# Redesigning a minibinder for an Elusimicrobiota response regulator

The target was a response regulator from an Elusimicrobiota bacterium.

Target sequence: MSGTVLIVEDDPSIREMMQEALAAQGHSAMVAASGEEALTLLEIRPVDLVIMDLRMPGMNGVETAIAMKHRWPHRPIILCTVCEEWRVREHIGRSIQAYLPKPFTFHQLKDTVETTLAGVP

Starting binder: MSEENFRIVDRRLRELKRAVENGEIEDLVIFARLLGGIKALAESPEQKREIRRVHREWLERQKEKQ

Modelled complex:
């Protein structure tokens, strides 16, 4: 199942690599370097799924995820995060459809995206 | 331009290329950071071309894994 994915990631090397990996997997990928840029893009362009870095300078992924769920409550969000998943769950609860722990492989990215797009529990 | 940067890029690129050929790098984030560090220093058109080649080879190897 293919889809349009928005990648919200402040590291340009990781952002570019994820975009190319998703394209190689048959998805369309859009990118944003910040939560604010991502929110602006979502106002004008539909996406099927958002992958969001938890830790970004200035605005964190939790704040951005809450804002996105307020505006687009049905759009799935994957949090891409370094350790301490339990801390994230305490702050976000059920708003996040999946976690993609860093570091991750090409296939972990593929499997997480495809599972989320399919809506599998 | 730095002659030191040219030598650093050349060495790191050879090491990365060997690691990719040997299947030693499966992690996307790690590969992205290694390649990104090399790209930040590369000034030579030849080095930039080799960077793109190594990137494509890594990606193709990941696609072939099942």
């Amino acid at each position: 199942m293919s889809g349009t994915v928005l990648i919200v990631e402040d590291d340009p090397s990781i952002r570019e690599m994820m975009q190319e990996a998703l394209a190689a997997q048959g998805h369309s990928a859009m990118v944003a370097a910040s939560g604010e840029e991502a929110l602006t893009l979502l106002e004008i362009r539909p996406v099927d799924l958002v992958i969001m870095d938890l830790r970004m300078p200035g605005m964190n992924g939790v704040e951005t995820a809450i804002a996105m769920k307020h505006r687009w409550p049905h759009r799935p969000i994957i949090l891409c995060t370094v350790c301490e998943e339990w801390r994230v769950r305490e702050h976000i609860g059920r708003s996040i459809q999946a976690y993609l722990p860093k570091p991750f492989t090409f296939h972990q990215l593929k499997d997480t995206v495809e599972t989320t797009l399919a809506g599998v529990p | 331009m730095s002659e030191e940067n040219f030598r650093i890029v050349d060495r790191r690129l050879r090491e990365l290329k060997r690691a990719v050929e040997n299947g030693e790098i499966e992690d996307l984030v790690i590969f992205a950071r290694l390649l990104g560090g090399i790209k930040a220093l590369a000034e030579s058109p030849e080095q930039k071309r080799e960077i793109r080649r190594v990137h494509r080879e890594w990606l193709e190897r990941q696609k072939e894994k099942q």

Every structure and effect reported here came from a computer model's prediction of the interface, and none was measured.

## E64R

When we introduced E64R, what we saw was steady predicted binding. Position 64, in the binder's third helix, made no lasting contact with the target as either glutamate or arginine, which probably explains why reversing its charge mattered so little. Binder Leu59 picked up a contact with target Ala21, but the starting design remained the best design so far.

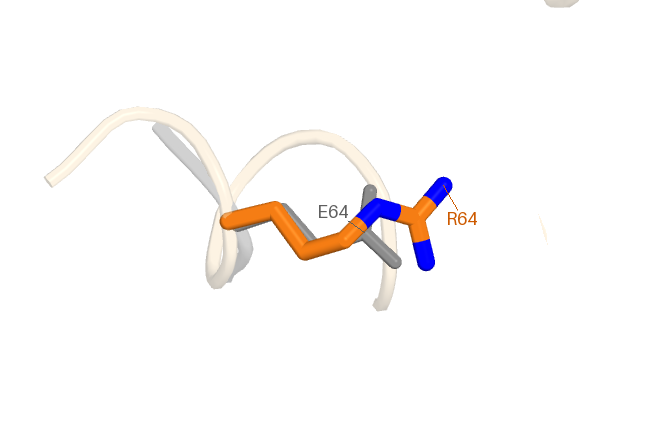
E64R, with no target residue near enough to draw; close-ups show the old side chain in gray, the new one in orange and target residues in blue. These views use one predicted model apiece and draw its polar contacts as dashes; the text goes by what most predictions agree on, which may be fewer bonds.

## I30V + A32I

Carrying I30V + A32I, the binder was predicted to bind far worse than the best design so far. Both positions lay in its second helix, where Ile30 had rested on the target's Pro103 and Ala32 against Ser13, Ile14 and Met17. The mutant could not be placed reliably on the target and was dropped. A branched isoleucine may have crowded the alanine's space, though shortening Ile30 could also have contributed.

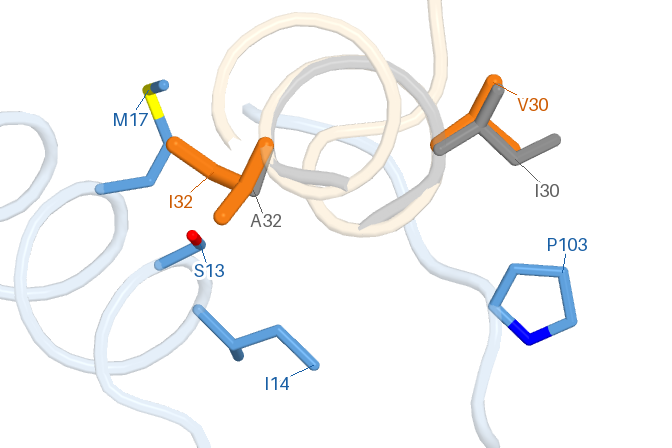
I30V + A32I laid onto the earlier design's pose, with target Ser13, Ile14, Met17 and Pro103.

## L28S + A32Y

Introducing L28S + A32Y sharply lowered predicted binding. Binder Leu28, in the second helix, had pressed against the target's Met17 and Phe104, and its backbone had hydrogen-bonded to that of Phe104. Serine offered little to this greasy surface, while tyrosine put a large ring in place of Ala32's methyl group. Either swap could explain why no convincing complex emerged, and neither was kept.

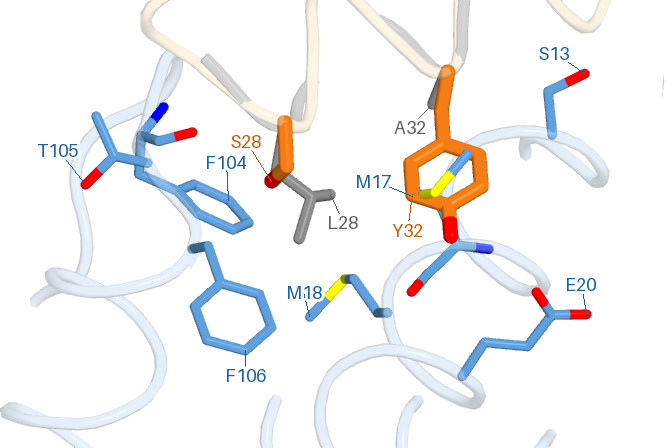
L28S + A32Y laid onto the earlier design's pose, with target residues including Ser13, Met17 and Phe104.

## A32K + K65Y

With A32K + K65Y, what we saw was much looser predicted binding and no dependable placement, so the mutant was discarded. Lys65, in the binder's third helix, had only grazed the target's His107. That made the swap at 32 the likelier cause, since it brought a long, charged side chain up against the target's nonpolar Ile14 and Met17.

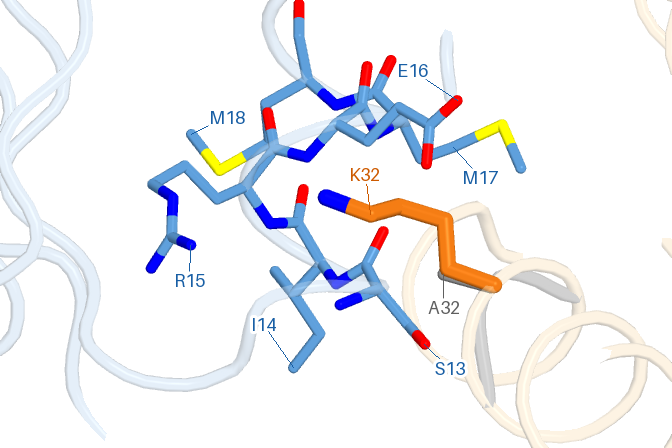
A32K laid onto the earlier design's pose, with target residues including Ser13, Ile14 and Met17.

## L28R + L59T

Carrying L28R + L59T, the binder was expected to bind far worse, and the swaps were not retained. Binder Leu28 had covered target Met17 and Phe104, while Leu59, in the third helix, had leaned on target Phe106. Trading both leucines for more polar residues plausibly undermined this hydrophobic packing, but the modelled complex was too uncertain to show how.

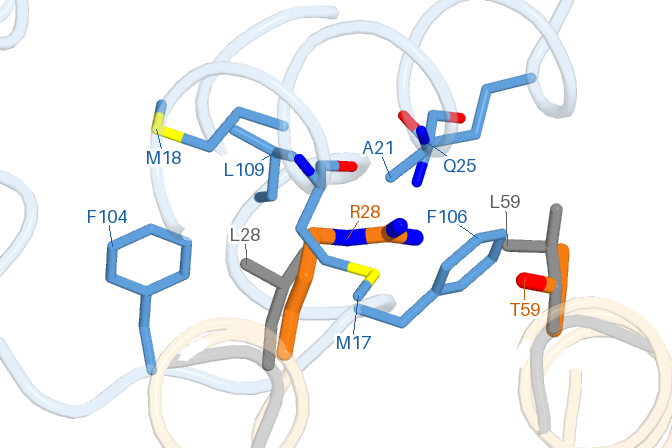
L28R + L59T laid onto the earlier design's pose, with target residues including Met17, Phe104 and Phe106.

## L28Y + R33I

Introducing L28Y + R33I greatly lowered computed binding, leaving the starting design in place. Arg33, in the binder's second helix, had merely brushed the target's Asp11 and Ile14, so it had little to lose. The rigid tyrosine ring may have been a poor fit for Leu28's place by target Met17 and Phe104, although there was no trustworthy structure to confirm this.

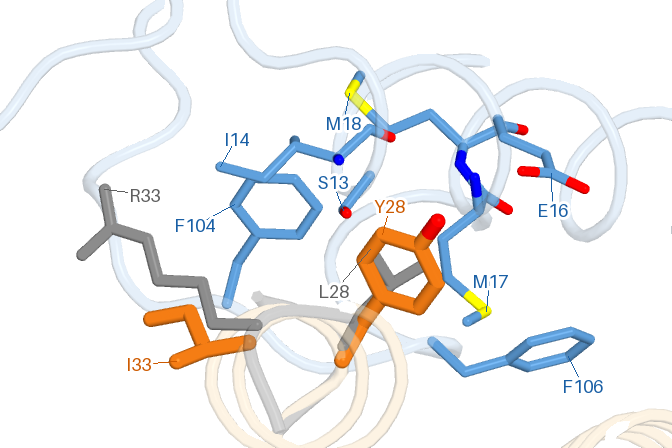
L28Y + R33I laid onto the earlier design's pose, with target residues including Ile14, Met17 and Phe104.

## A32W + L59K + K65Q

When we introduced A32W + L59K + K65Q, predicted binding became far looser, and the mutant was set aside with its position on the target unresolved. Tryptophan added great bulk at binder position 32, lysine put a charge where Leu59 had met target Phe106, and the swap at 65 affected only a glancing contact. Every enlargement of Ala32 had accompanied a large drop, suggesting a tight space, though none was tested alone.

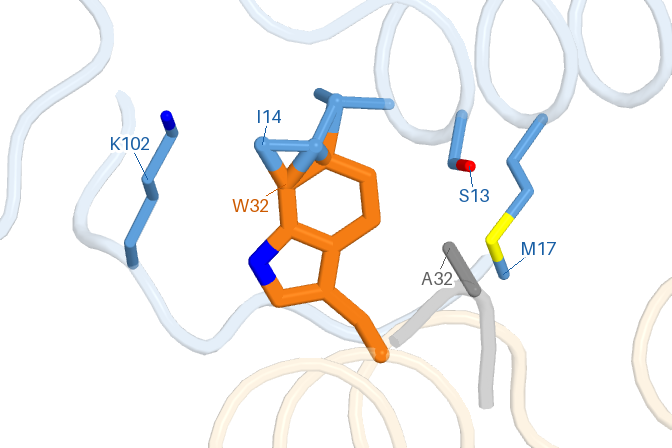
A32W with target Ser13, Ile14, Met17 and Lys102.

## D27S + R33K + K63A

Carrying D27S + R33K + K63A, the binder was predicted to bind better, and this mutant became the best design so far. In the loop before the binder's second helix, Ser27 kept the aspartate's hydrogen bond to the backbone of target Phe104 but gave up its packing on Pro103 and Phe104. Lys33 formed a salt bridge with target Asp11, which the arginine had scarcely reached.

In the third helix, Ala63 lost the lysine's contact with target Ala24 and only skimmed Phe106. Elsewhere, binder Leu28, Leu59 and Lys65 gained packing on target Thr105, Ala21 and His107, respectively. The new charge pair was a plausible source of the gain, but the three swaps shared the credit.

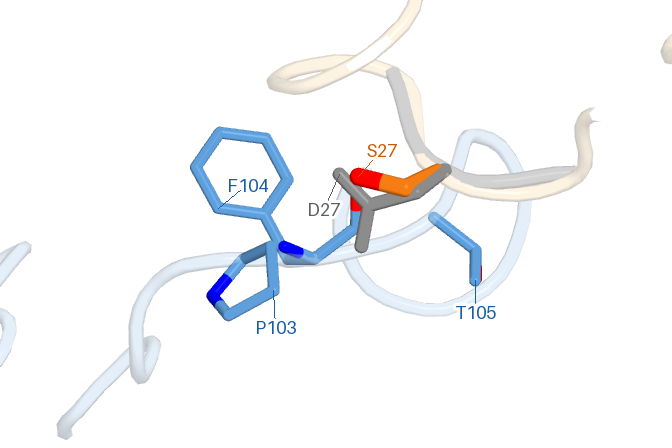
D27S with target Pro103, Phe104 and Thr105.

## M1P + V29T

Introducing M1P + V29T raised predicted binding, and both swaps were carried forward. The binder's first residue had no stable target contact before or after. In the second helix, Val29 had sat against the target's Pro103 and Phe104. Thr29 preserved that packing, also reached target Ile14, and hydrogen-bonded to the Phe104 backbone through both its side chain and its own backbone.

Threonine has nearly the shape of valine but carries a hydroxyl, which suits a nonpolar surface edged by exposed backbone. That probably explained the gain, although V29T was not tested by itself.

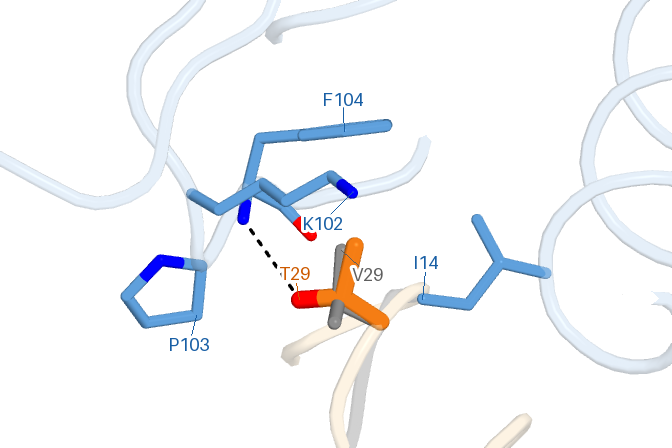
V29T with target Ile14, Lys102, Pro103 and Phe104.

## L28I + I30F + K33R

With L28I + I30F + K33R, what we saw was much looser modelled binding, so none of these swaps survived. Binder Ile28 kept the leucine's contacts and extended to target Phe106 and Leu109. However, Phe30 lost the packing on target Pro103, and Arg33 lost both the Asp11 salt bridge and the contact with Ile14 that Lys33 had made. Evidently, keeping a positive charge did not guarantee the same pairing.

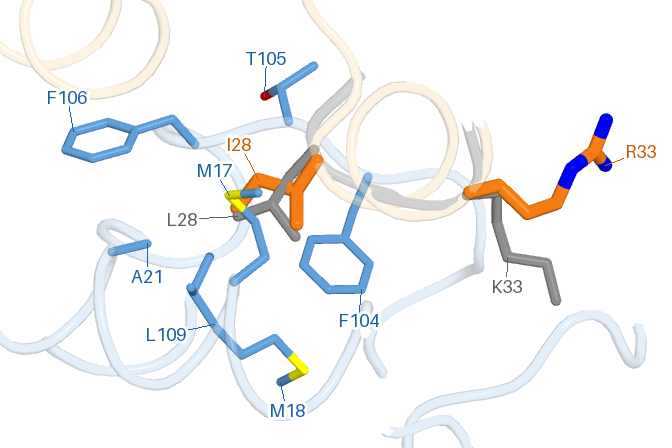
L28I + K33R, with target residues including Met17, Phe104, Phe106 and Leu109.

## H55A

Carrying H55A, the binder was expected to bind better, and it became the best design so far. His55, in the third helix, had lain against the target's Met17 and hydrogen-bonded to Glu20, whereas alanine hardly reached either. The contacts did not explain this gain. Perhaps the histidine had been crowded, or the alanine favored the helix. Either way, a modelled hydrogen bond was no proof that a side chain helped.

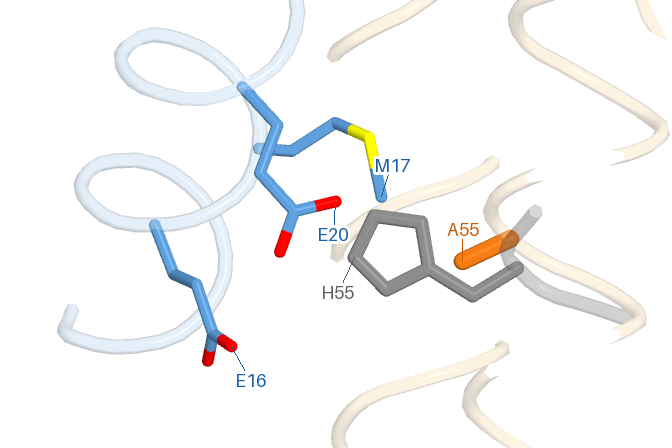
H55A with target Glu16, Met17 and Glu20.

## Q62R + A63E + Q66Y

Introducing Q62R + A63E + Q66Y lowered predicted binding, and the mutant was dropped. Near the binder's C-terminus, positions 62 and 63 still touched target Phe106, and the backbone hydrogen bond between position 62 and target His107 persisted. Tyr66 went well beyond the glutamine's light touch on His107, packing against it and target Lys110 and hydrogen-bonding to Asp111. The added contacts left the decline unexplained, though charges beside the Phe106 ring may have been costly.

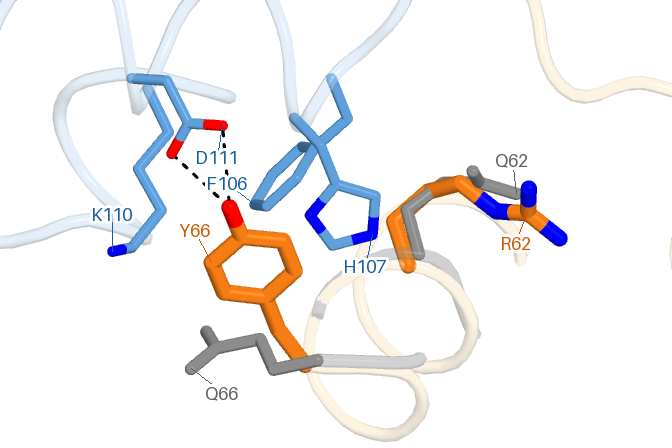
Q62R + Q66Y with target Phe106, His107, Lys110 and Asp111.

## S27T + F31D + K65R

When we introduced S27T + F31D + K65R, what we saw was far looser predicted binding, with no reliable complex, and the swaps were discarded. In the best design so far, binder Ser27 and Lys65 had been only at the fringe of the interface. Phe31, in the second helix, had packed against target Met17, so replacing its ring with a short, charged aspartate was the likeliest cause.

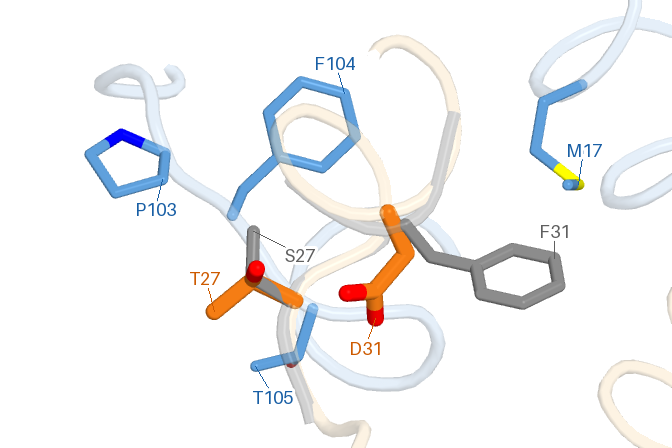
S27T + F31D with target Met17, Pro103, Phe104 and Thr105.

## K33Y

Carrying K33Y, the binder was predicted to bind worse than the best design so far, so lysine stayed. Binder Lys33 had paired its charged tip with target Asp11 and packed against Ile14, while the neutral, stiffer tyrosine held neither contact. Because this swap came alone, it gave the clearest evidence for the value of lysine here.

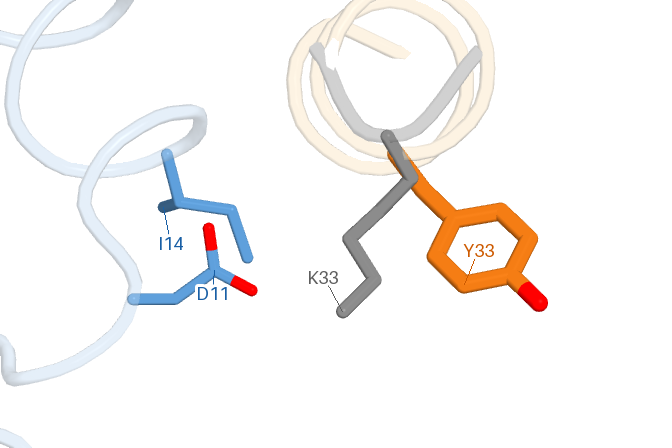
K33Y with target Asp11 and Ile14.

## G36Q + K39A + A55S

Introducing G36Q + K39A + A55S lowered computed binding, and the mutant was not kept. In the binder's second helix, Gln36 packed against target Ser13, which glycine had only grazed, but Ala39 lost the lysine's salt bridge to target Glu16. Binder Ser55 stayed as marginal as the alanine had been. The missing charge pair was the most apparent cost, though it was not isolated.

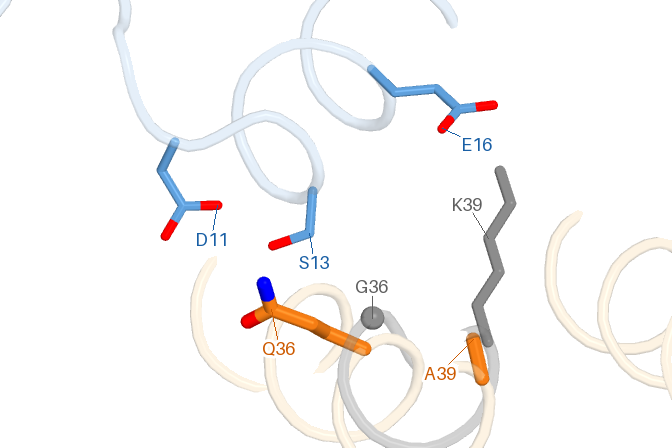
G36Q + K39A with target Asp11, Ser13 and Glu16.

## L28M + F31Q + L59V

With L28M + F31Q + L59V, predicted binding became far looser, and these swaps were also left behind. Binder Met28 kept the leucine's contacts and spread onto target Met18, Ala21 and Leu109. Gln31 still touched target Met17, but with a polar amide in place of a ring. The shorter Val59 held target Glu20 and Ala21 while losing Met17 and Phe106, and binder Lys33 slipped off target Ile14. Wider reach at 28 apparently could not offset poorer hydrophobic packing nearby.

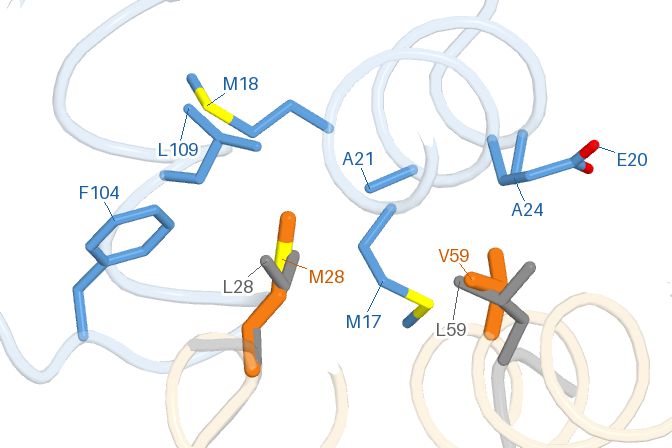
L28M + L59V with target residues including Met17, Met18, Ala21 and Leu109.

## The final design

The best design overall carried M1P + D27S + V29T + R33K + H55A + K63A. It was predicted to bind far better than the starting binder, with a confidently modelled interface.

Final sequence: PSEENFRIVDRRLRELKRAVENGEIESLTIFAKLLGGIKALAESPEQKREIRRVAREWLERQAEKQ

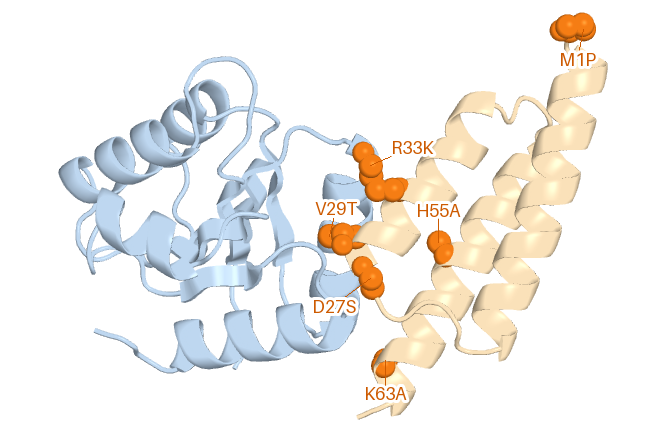
The whole final complex, with the target in pale blue, the binder in pale orange and the side chains that differ from the start as orange spheres.

## What this target wants from a binder

The predictions favored hydrophobic cover over the target's Ile14, Met17 and Pro103 to Phe106 stretch. Binder Leu28, Phe31, Ala32, Trp58 and Leu59 gathered around Met17, Ile30 rested on Pro103, and Leu59, Gln62 and Ala63 met Phe106. Backbone hydrogen bonds added to this packing, with the binder's Leu28 backbone and Thr29 hydroxyl engaging target Phe104, and Gln62 engaging target His107.

Around this core, the predictions favored lysines at binder positions 33 and 39, facing target Asp11 and Glu16, and alanine over histidine at 55. They disfavored tyrosine at 33 and, always in combination with other swaps, larger residues at 32, polar residues at 31, and every replacement tried for Leu28, Ile30 or Leu59. Extra contacts alone were a poor guide: the predictions favored a well-fitted nonpolar core with suitably placed polar partners at its edges.